Designing an antibody Fv against an Snf2 family protein

Our target is an Snf2 family protein from Tetragenococcus muriaticus: MLSFQVSKGTDGFDLSIHYDFDKVYQYYGWALFSGQIVELSAEQMDIYLTMKQLLKRLEKPVITYPQAELSVLFKQVLPLLEKIGEVQVDQQVYQYISNEPLFLRFYLKNVKE

We start from this Fv, numbered sequentially along each chain: VH: QVQLVQSGAEVKKPGESVKVSCKASGYTYTNYFMHWVRQAPGQGLEWMGWIHFGTGNTQYNEKFKGRVTITADKSTSTAYMELSSLRSEDTAVYYCARLGLKGAYWGQGTTVTVSS VL: DIQMTQSPSSLSASVGDRVTITCKASQNIDYRLAWYQQKPGKAPKLLISSATTLQSGVPSRFSGSGSGTDFTLTISSLQPEDFATYFCQQLLYSSYTFGQGTKVEIK

Predicted complex (target, then binder):
């Protein structure tokens, strides 16, 4: 299972992946992880490949979220990542977490499955 | 099957340090977060911190800042929690745990007694 | 830190009674709450994950409800083996905090 961490960076909040799959066999729905085969559902594979393509497009080792997008990170992104790994958030990030729900219209527009 | 096996009970004096070990077994992955939680006699559970085995990254409860050190040896799948400058209030059962939204695995607990 | 406040701190009930225990979070944690049962000398046992999901091997008389800040654990018909302390735990990704516990005693 993968591991993800959210930390406070200089320009926002950094989402990082700590340990990645060694190899992914999309046709079979398999990934090689620490010398063992891990089976991924179609949903898990889609989440993983989408994340990896984003990291490649950004040409950065982390995905940085501005404070204005912190609700999107917590409400939409992290729940998806929990389907393929464990997520931890640095204690100091809590100071910026809002209790306000996302705008319903915005939330519905961005929710997948 | 995941199992977390902790080191045995400790008796300490105020001002000393204690180091508790937690060996994980029954594994498919070695890369995960390990939490430490303690429970004083007759009291609730208190989260102390976590470590990520693969990176060595840690986060600590501010209450223990400067007194707790969590480390890991990924080659042996063993995490360690060291609490320094012990006080009688540190008398508790100390647990290691894998805590997640979908499930939890707890060690058997390690009793640490601090008495003068 | 997210404070978790349980009510009541203790209760006495008879076998067969319906028991409810509440947990209130100091901020919105969505569904990220677990319920544990703990008996003396034992590590906590997970009963309910994600506020409502009953764990394998846990009797169906246990159920969880709520979201956001207000959560409830219900035991529909208390059994002698349910004498224990119950804890909620928030899992909003970090600084996992626990409720102070609710001790359930059999009359």

Every structure and binding effect we discuss is inferred by computation rather than observed in an experiment.

Our first mutant is VH F33K + VH W50N + VL S94H. The starting Fv has no reliable placement on the target, so we cannot say what the old residues touch. The combination is predicted to be unfavorable for binding. The mutant cannot be placed either, leaving no contacts to explain the result, and the starting design remains our reference, the best design so far.

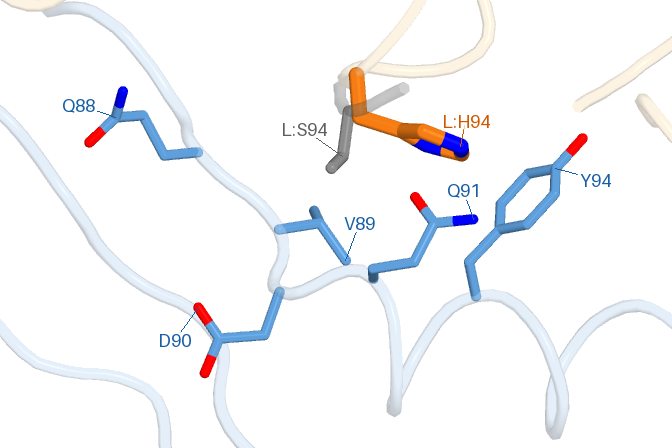
Here is VL S94H near target Q88, V89 and D90, with the old side chain gray, the new one orange and target residues blue. In every panel, a dashed line is a polar contact in that particular model; only those that persist from model to model count as bonds in the text.

Next we look at VH Y29W + VH N31L + VH F33H, all in CDR-H1 and again without known contacts. The predicted call is reduced binding. The placement stays uncertain, so we have no structural explanation, and we keep the reference.

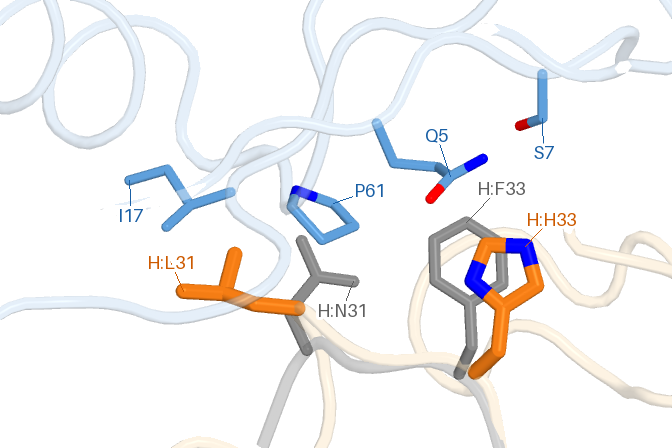
VH N31L and VH F33H appear with target Q5, S7, I17 and P61, the old binder laid onto the new pose.

VL Q27I replaces a polar CDR-L1 glutamine, whose contacts are also unknown, with a branched hydrocarbon. Our model suggests that it enhances recognition of the target. The Fv now has a credible pose, with the isoleucine against target Y94, I97 and S98. A nonpolar side chain probably gives it a foothold on this largely hydrophobic patch. This mutant becomes the reference.

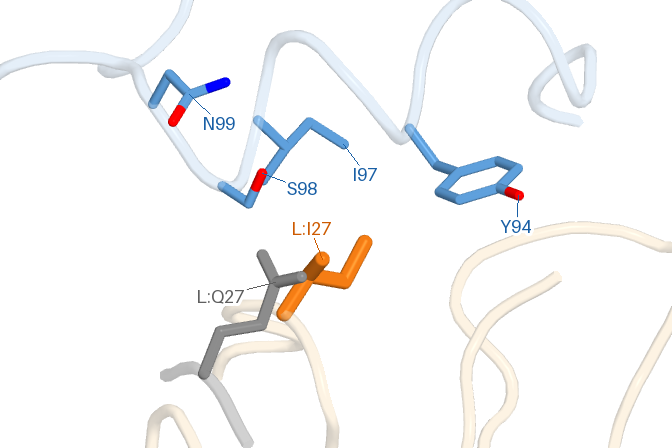
VL Q27I is shown with target Y94, I97, S98 and N99.

Now take VH F33Q + VH G54V + VL L92F. In the reference, VH F33 rests against target S3 and Q88, VH G54 grazes target Y19, and VL L92 meets target F74. The set is predicted to be strongly unfavorable for binding. No dependable pose remains. Losing a ring at one site or adding bulk at the others could be responsible, but we cannot separate these effects.

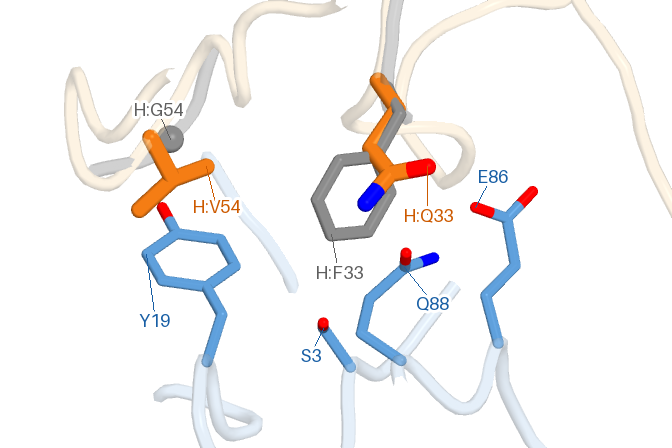
VH F33Q and VH G54V are laid onto the earlier pose, beside target S3, Y19, E86 and Q88.

We turn to VL S95N, in CDR-L3, where the serine only brushes target Q91. The predicted call is essentially no change in binding. Asparagine sits more fully against that glutamine, while VL I27 loses touch with target I97 and S98. Gain and loss may cancel, and the reference stays.

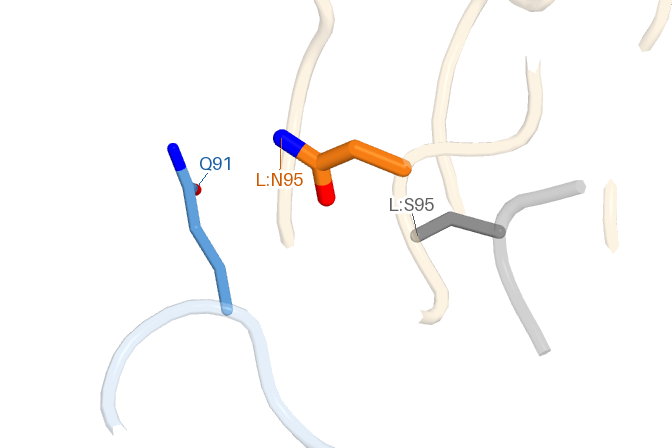
VL S95N is shown beside target Q91.

In VH R98K + VL R32T + VL Y93H, the old VH R98 has no consistent target partner. VL R32 forms a salt bridge with target E82 and a hydrogen bond to the backbone of target F74, while VL Y93 lies against target V89, Q91 and Y94. Our model suggests that the combination greatly hinders recognition. The Fv can no longer be placed reliably. Threonine cannot replace arginine's charge or reach, a plausible cause, though not one tested alone.

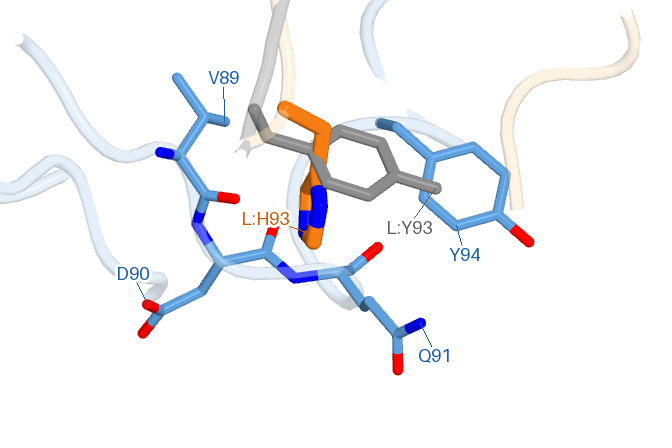
VL Y93H is laid onto the earlier pose, with target V89, D90, Q91 and Y94.

Consider VH F33L + VL Y31K + VL R32W. VH F33 contacts target S3 and Q88, and both VL residues engage target E82, the tyrosine through packing and a hydrogen bond, the arginine through its salt bridge. This mutant is predicted to be strongly unfavorable for binding. Its pose is unresolved. Disturbing both partners of that helical glutamate may be costly, even with a new lysine offering positive charge.

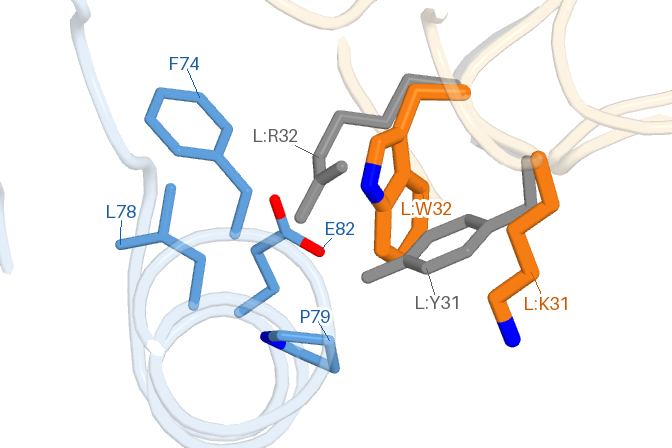
VL R32W and VL Y31K are laid onto the earlier pose, near target F74, L78, P79 and E82.

We look next at VL Y96M, in CDR-L3, where the tyrosine just reaches target Q88. The prediction is sharply reduced binding. We lose any trustworthy pose, which so faint a contact does not explain. Perhaps the ring supports the surrounding loops in a way that flexible methionine cannot.

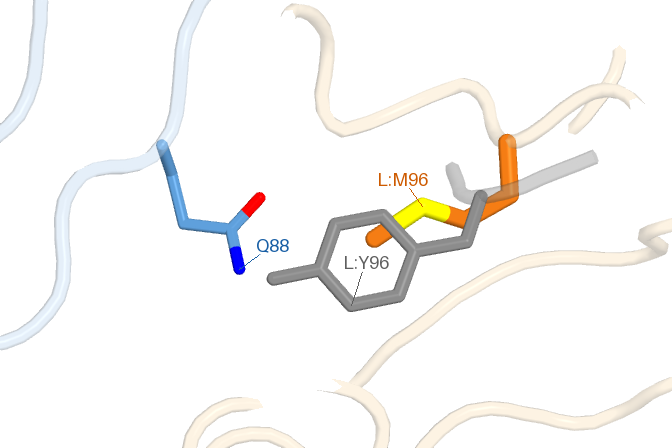
VL Y96M is shown beside target Q88.

Now comes VH N31G + VL Y93F + VL S95N. VH N31 touches target F33 and hydrogen-bonds to target S34, VL Y93 lies against target V89, Q91 and Y94, and VL S95 grazes target Q91. Our model suggests that this set greatly enhances recognition.

The glycine backbone now hydrogen-bonds to target S3, the phenylalanine nestles among target F74, V89, V93 and Y94, and the new asparagine meets target Q91. Elsewhere, VH H35 and VH Q59 gain hydrogen bonds, while VH Y32, VH H52 and VH T55 lose contacts. Removing tyrosine's hydroxyl plausibly suits the hydrophobic patch, but the credit belongs to the set. We carry all three mutations into the new reference.

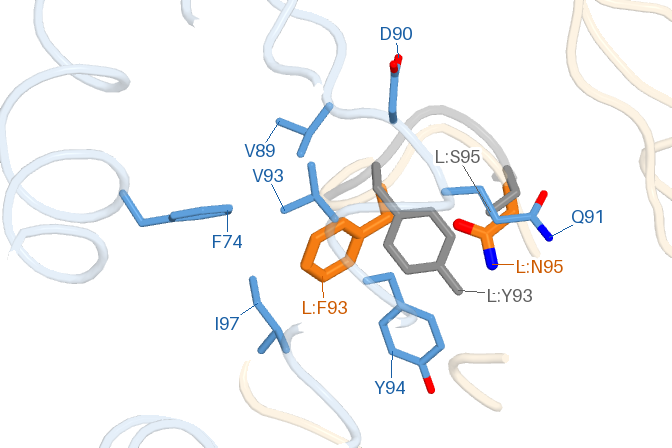
VL Y93F and VL S95N appear with target F74, V89, Q91, V93 and Y94, the old binder laid onto the new pose.

With VH F33Y + VL I27V + VL N95L, we change a phenylalanine resting on target Q88, an isoleucine now only skimming target Y94 and L108, and an asparagine against target Q91. The combination is predicted to be unfavorable for binding. Tyrosine contacts target E86 and Q88, valine meets target I97, and leucine touches target Q91 and Y94, its backbone hydrogen-bonding to the latter. However, the pose shifts, and VH G31, VH H35 and VH Q59 lose hydrogen bonds, which may outweigh the added packing.

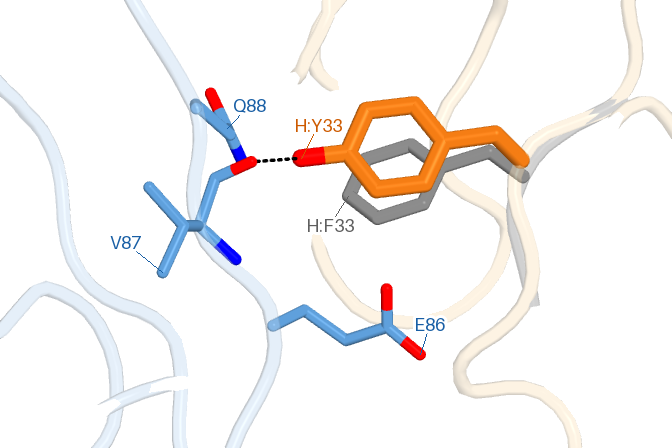
VH F33Y appears with target E86, V87 and Q88, the old binder laid onto the new pose.

Let us look at VH H35Q + VL I27V + VL L92S. The histidine hydrogen-bonds to target Q88, the isoleucine skims target Y94 and L108, and the leucine leans on target F74. The predicted call is a large reduction in binding. No convincing pose emerges. Both replacements of VL L92 have now accompanied a lost pose, suggesting that leucine's size and hydrophobicity matter, although neither came alone.

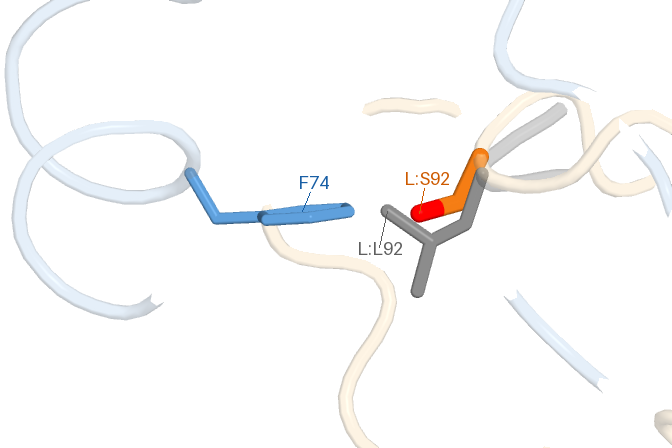
VL L92S is laid onto the earlier pose, beside target F74.

VL Y96T puts a small polar residue in place of the tyrosine that brushes target Q88. Our model suggests that it hinders recognition. Threonine finds no lasting partner, and VL S94 loses its packing against target Q88, although VL N28 picks up target Y107. As with methionine, we may be removing the ring's support and offering little in return.

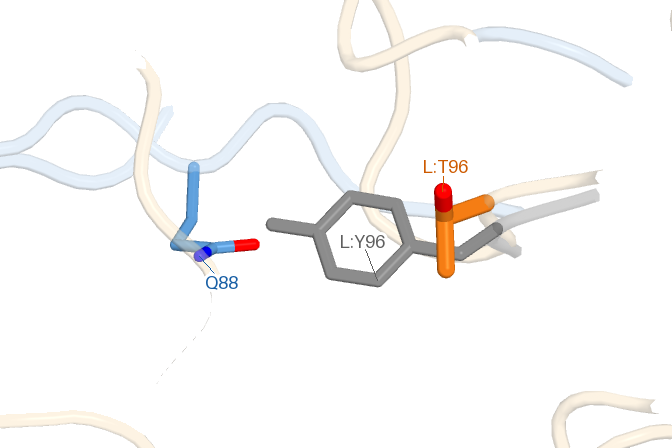
VL Y96T is shown beside target Q88.

VL S94T adds a methyl group to a serine that sits against target Q88 and hydrogen-bonds to the backbone of target V89 through both its own backbone and its side chain. The mutation is predicted to be unfavorable for binding. Threonine keeps all of this and adds packing against target V89, so the contacts do not explain the loss. A branched side chain may be awkward so close to the target strand.

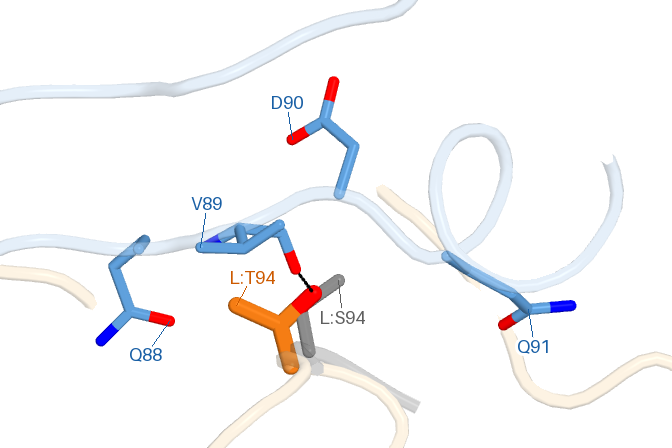
VL S94T is shown with target Q88, V89, D90 and Q91.

Now we look at VL Y96R, again replacing the tyrosine that lightly touches target Q88. The predicted call is enhanced binding. Arginine forms a salt bridge with target E86. The pose shifts, bringing VH F33 against target S3, H18 and E86 at the cost of hydrogen bonds from VH G31, VH H35 and VH Q59. The charge pair probably more than repays the loss of the ring, something neither methionine nor threonine could offer. This becomes our reference.

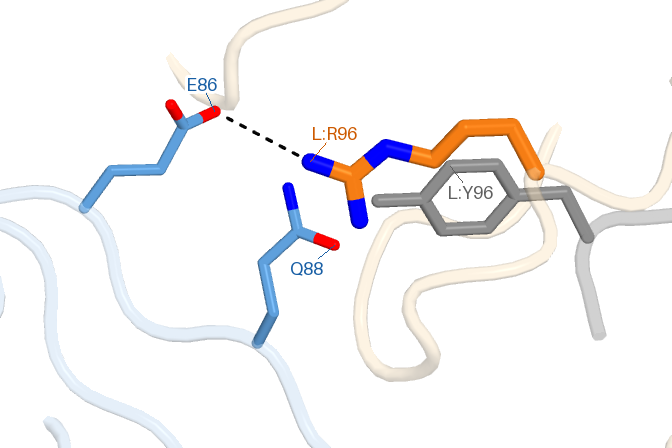
VL Y96R is shown with target E86 and Q88.

In VH F33Y + VH N57S + VH G100T, the old phenylalanine covers target S3, H18, E86 and Q88, the asparagine hydrogen-bonds to target H18, and the glycine grazes target E86. Our model suggests that the set enhances recognition. Tyrosine keeps the ring's partners, while serine only brushes target H18 and threonine target E86. The benefit may be indirect, since VH H35 regains its hydrogen bond to target Q88, VH H52 gains one to target S3, and VH T28 meets target Q36. We adopt all three. Notice that VH F33Y also appears in an earlier losing set, so its context seems to matter.

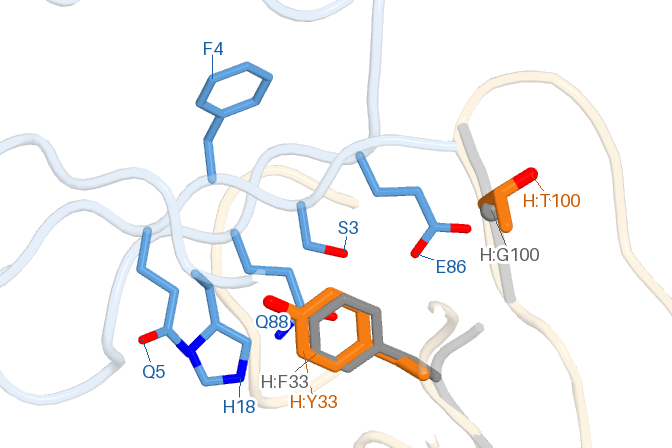
VH F33Y and VH G100T are shown with target S3, H18, E86 and Q88.

VH Y33F + VH S57N + VL I27Q restores three starting residues. The tyrosine covers target S3, H18, E86 and Q88, the serine brushes target H18, and the isoleucine lies against target Y94, I97, S98 and F103. This reversal is predicted to be unfavorable for binding. Both VH positions keep their contacts, but the glutamine retains only target Y94, and neighboring VL N28 loses its hydrogen bonds to the backbone of target L102 and F103. That points toward CDR-L1, in keeping with the earlier predicted gain from VL Q27I alone.

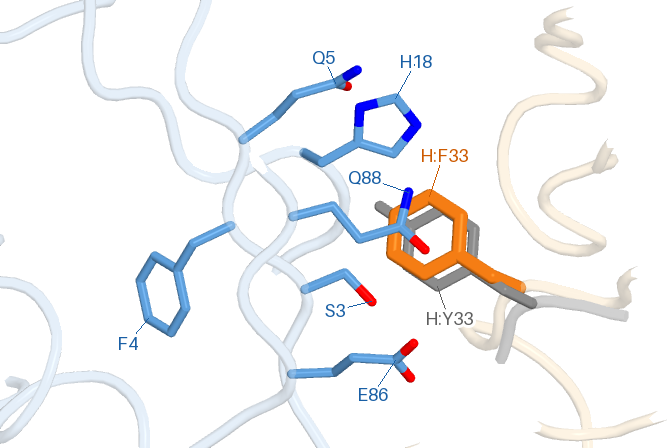
VH Y33F is shown with target S3, H18, E86 and Q88.

We move to VH Y33D + VH L101I + VL S94G. The tyrosine covers the same strand surface, the leucine rests on target E82, and the serine contacts target Q88 while pairing backbones with target V89. The prediction is greatly reduced binding. The model cannot settle on a pose. Aspartate might be repelled by target E86, and glycine might loosen CDR-L3, but neither effect is isolated.

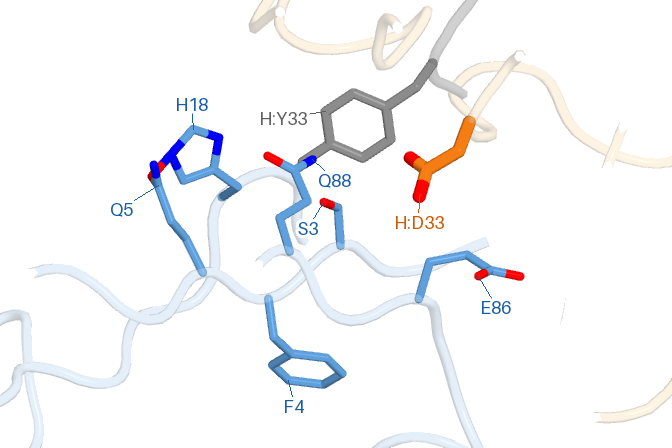
VH Y33D is shown with target S3, H18, E86 and Q88.

VH T100A trims a CDR-H3 threonine that only skims target E86. Our model suggests that it does not appreciably affect recognition. Alanine makes the same glancing contact, so threonine's hydroxyl probably contributes little. We keep the reference.

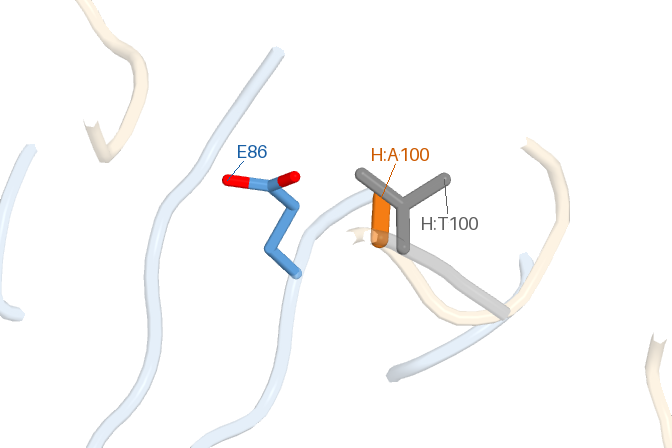
VH T100A is shown beside target E86.

Our best design therefore carries VH N31G + VH F33Y + VH N57S + VH G100T + VL Q27I + VL Y93F + VL S95N + VL Y96R. It has a confidently modelled interface and is predicted to bind far better than the starting Fv.

Here is its sequence: VH: QVQLVQSGAEVKKPGESVKVSCKASGYTYTGYYMHWVRQAPGQGLEWMGWIHFGTGSTQYNEKFKGRVTITADKSTSTAYMELSSLRSEDTAVYYCARLTLKGAYWGQGTTVTVSS VL: DIQMTQSPSSLSASVGDRVTITCKASINIDYRLAWYQQKPGKAPKLLISSATTLQSGVPSRFSGSGSGTDFTLTISSLQPEDFATYFCQQLLFSNRTFGQGTKVEIK

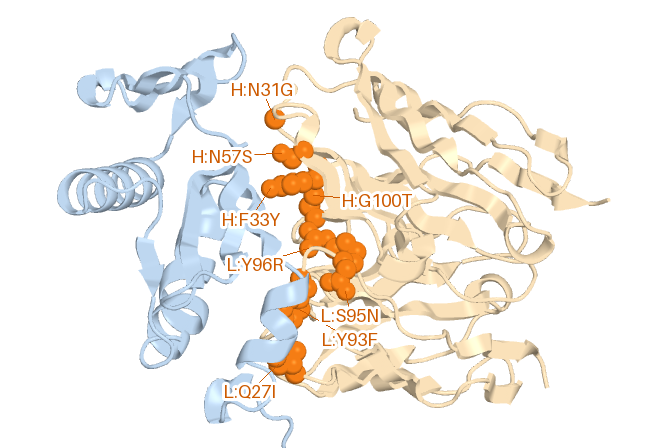
The whole final complex shows the target in pale blue and the binder in pale orange, with side chains that differ from the start as orange spheres.

So what does this target want from a binder? The predictions favor hydrophobic side chains around target F74, V89, Y94 and I97. The evidence is clearest for VL I27, while VL L92 and VL F93 draw their support from combined mutations. They also favor positive charge facing the target's glutamates, with VL R96 and VH R98 at target E86, and VL R32 at target E82, helped by a hydrogen bond from VL Y31.

The preferred pose pairs the backbones of VL L92 and VL S94 with target V89, and that of VL N28 with target F103. It sets an aromatic ring at VH position 33 across target S3, H18, E86 and Q88, flanked by hydrogen bonds from VH H35 and VH H52. VH position 100 accepts either threonine or alanine.

The predictions argue against returning VL I27 to glutamine, enlarging VL S94 even by a methyl group, or putting methionine or threonine at VL position 96. More tentatively, they discourage replacing VL R32 or VL L92, or removing the ring at VH position 33. And they favor judging the whole interface, because a side chain can gain contacts while predicted binding gets worse.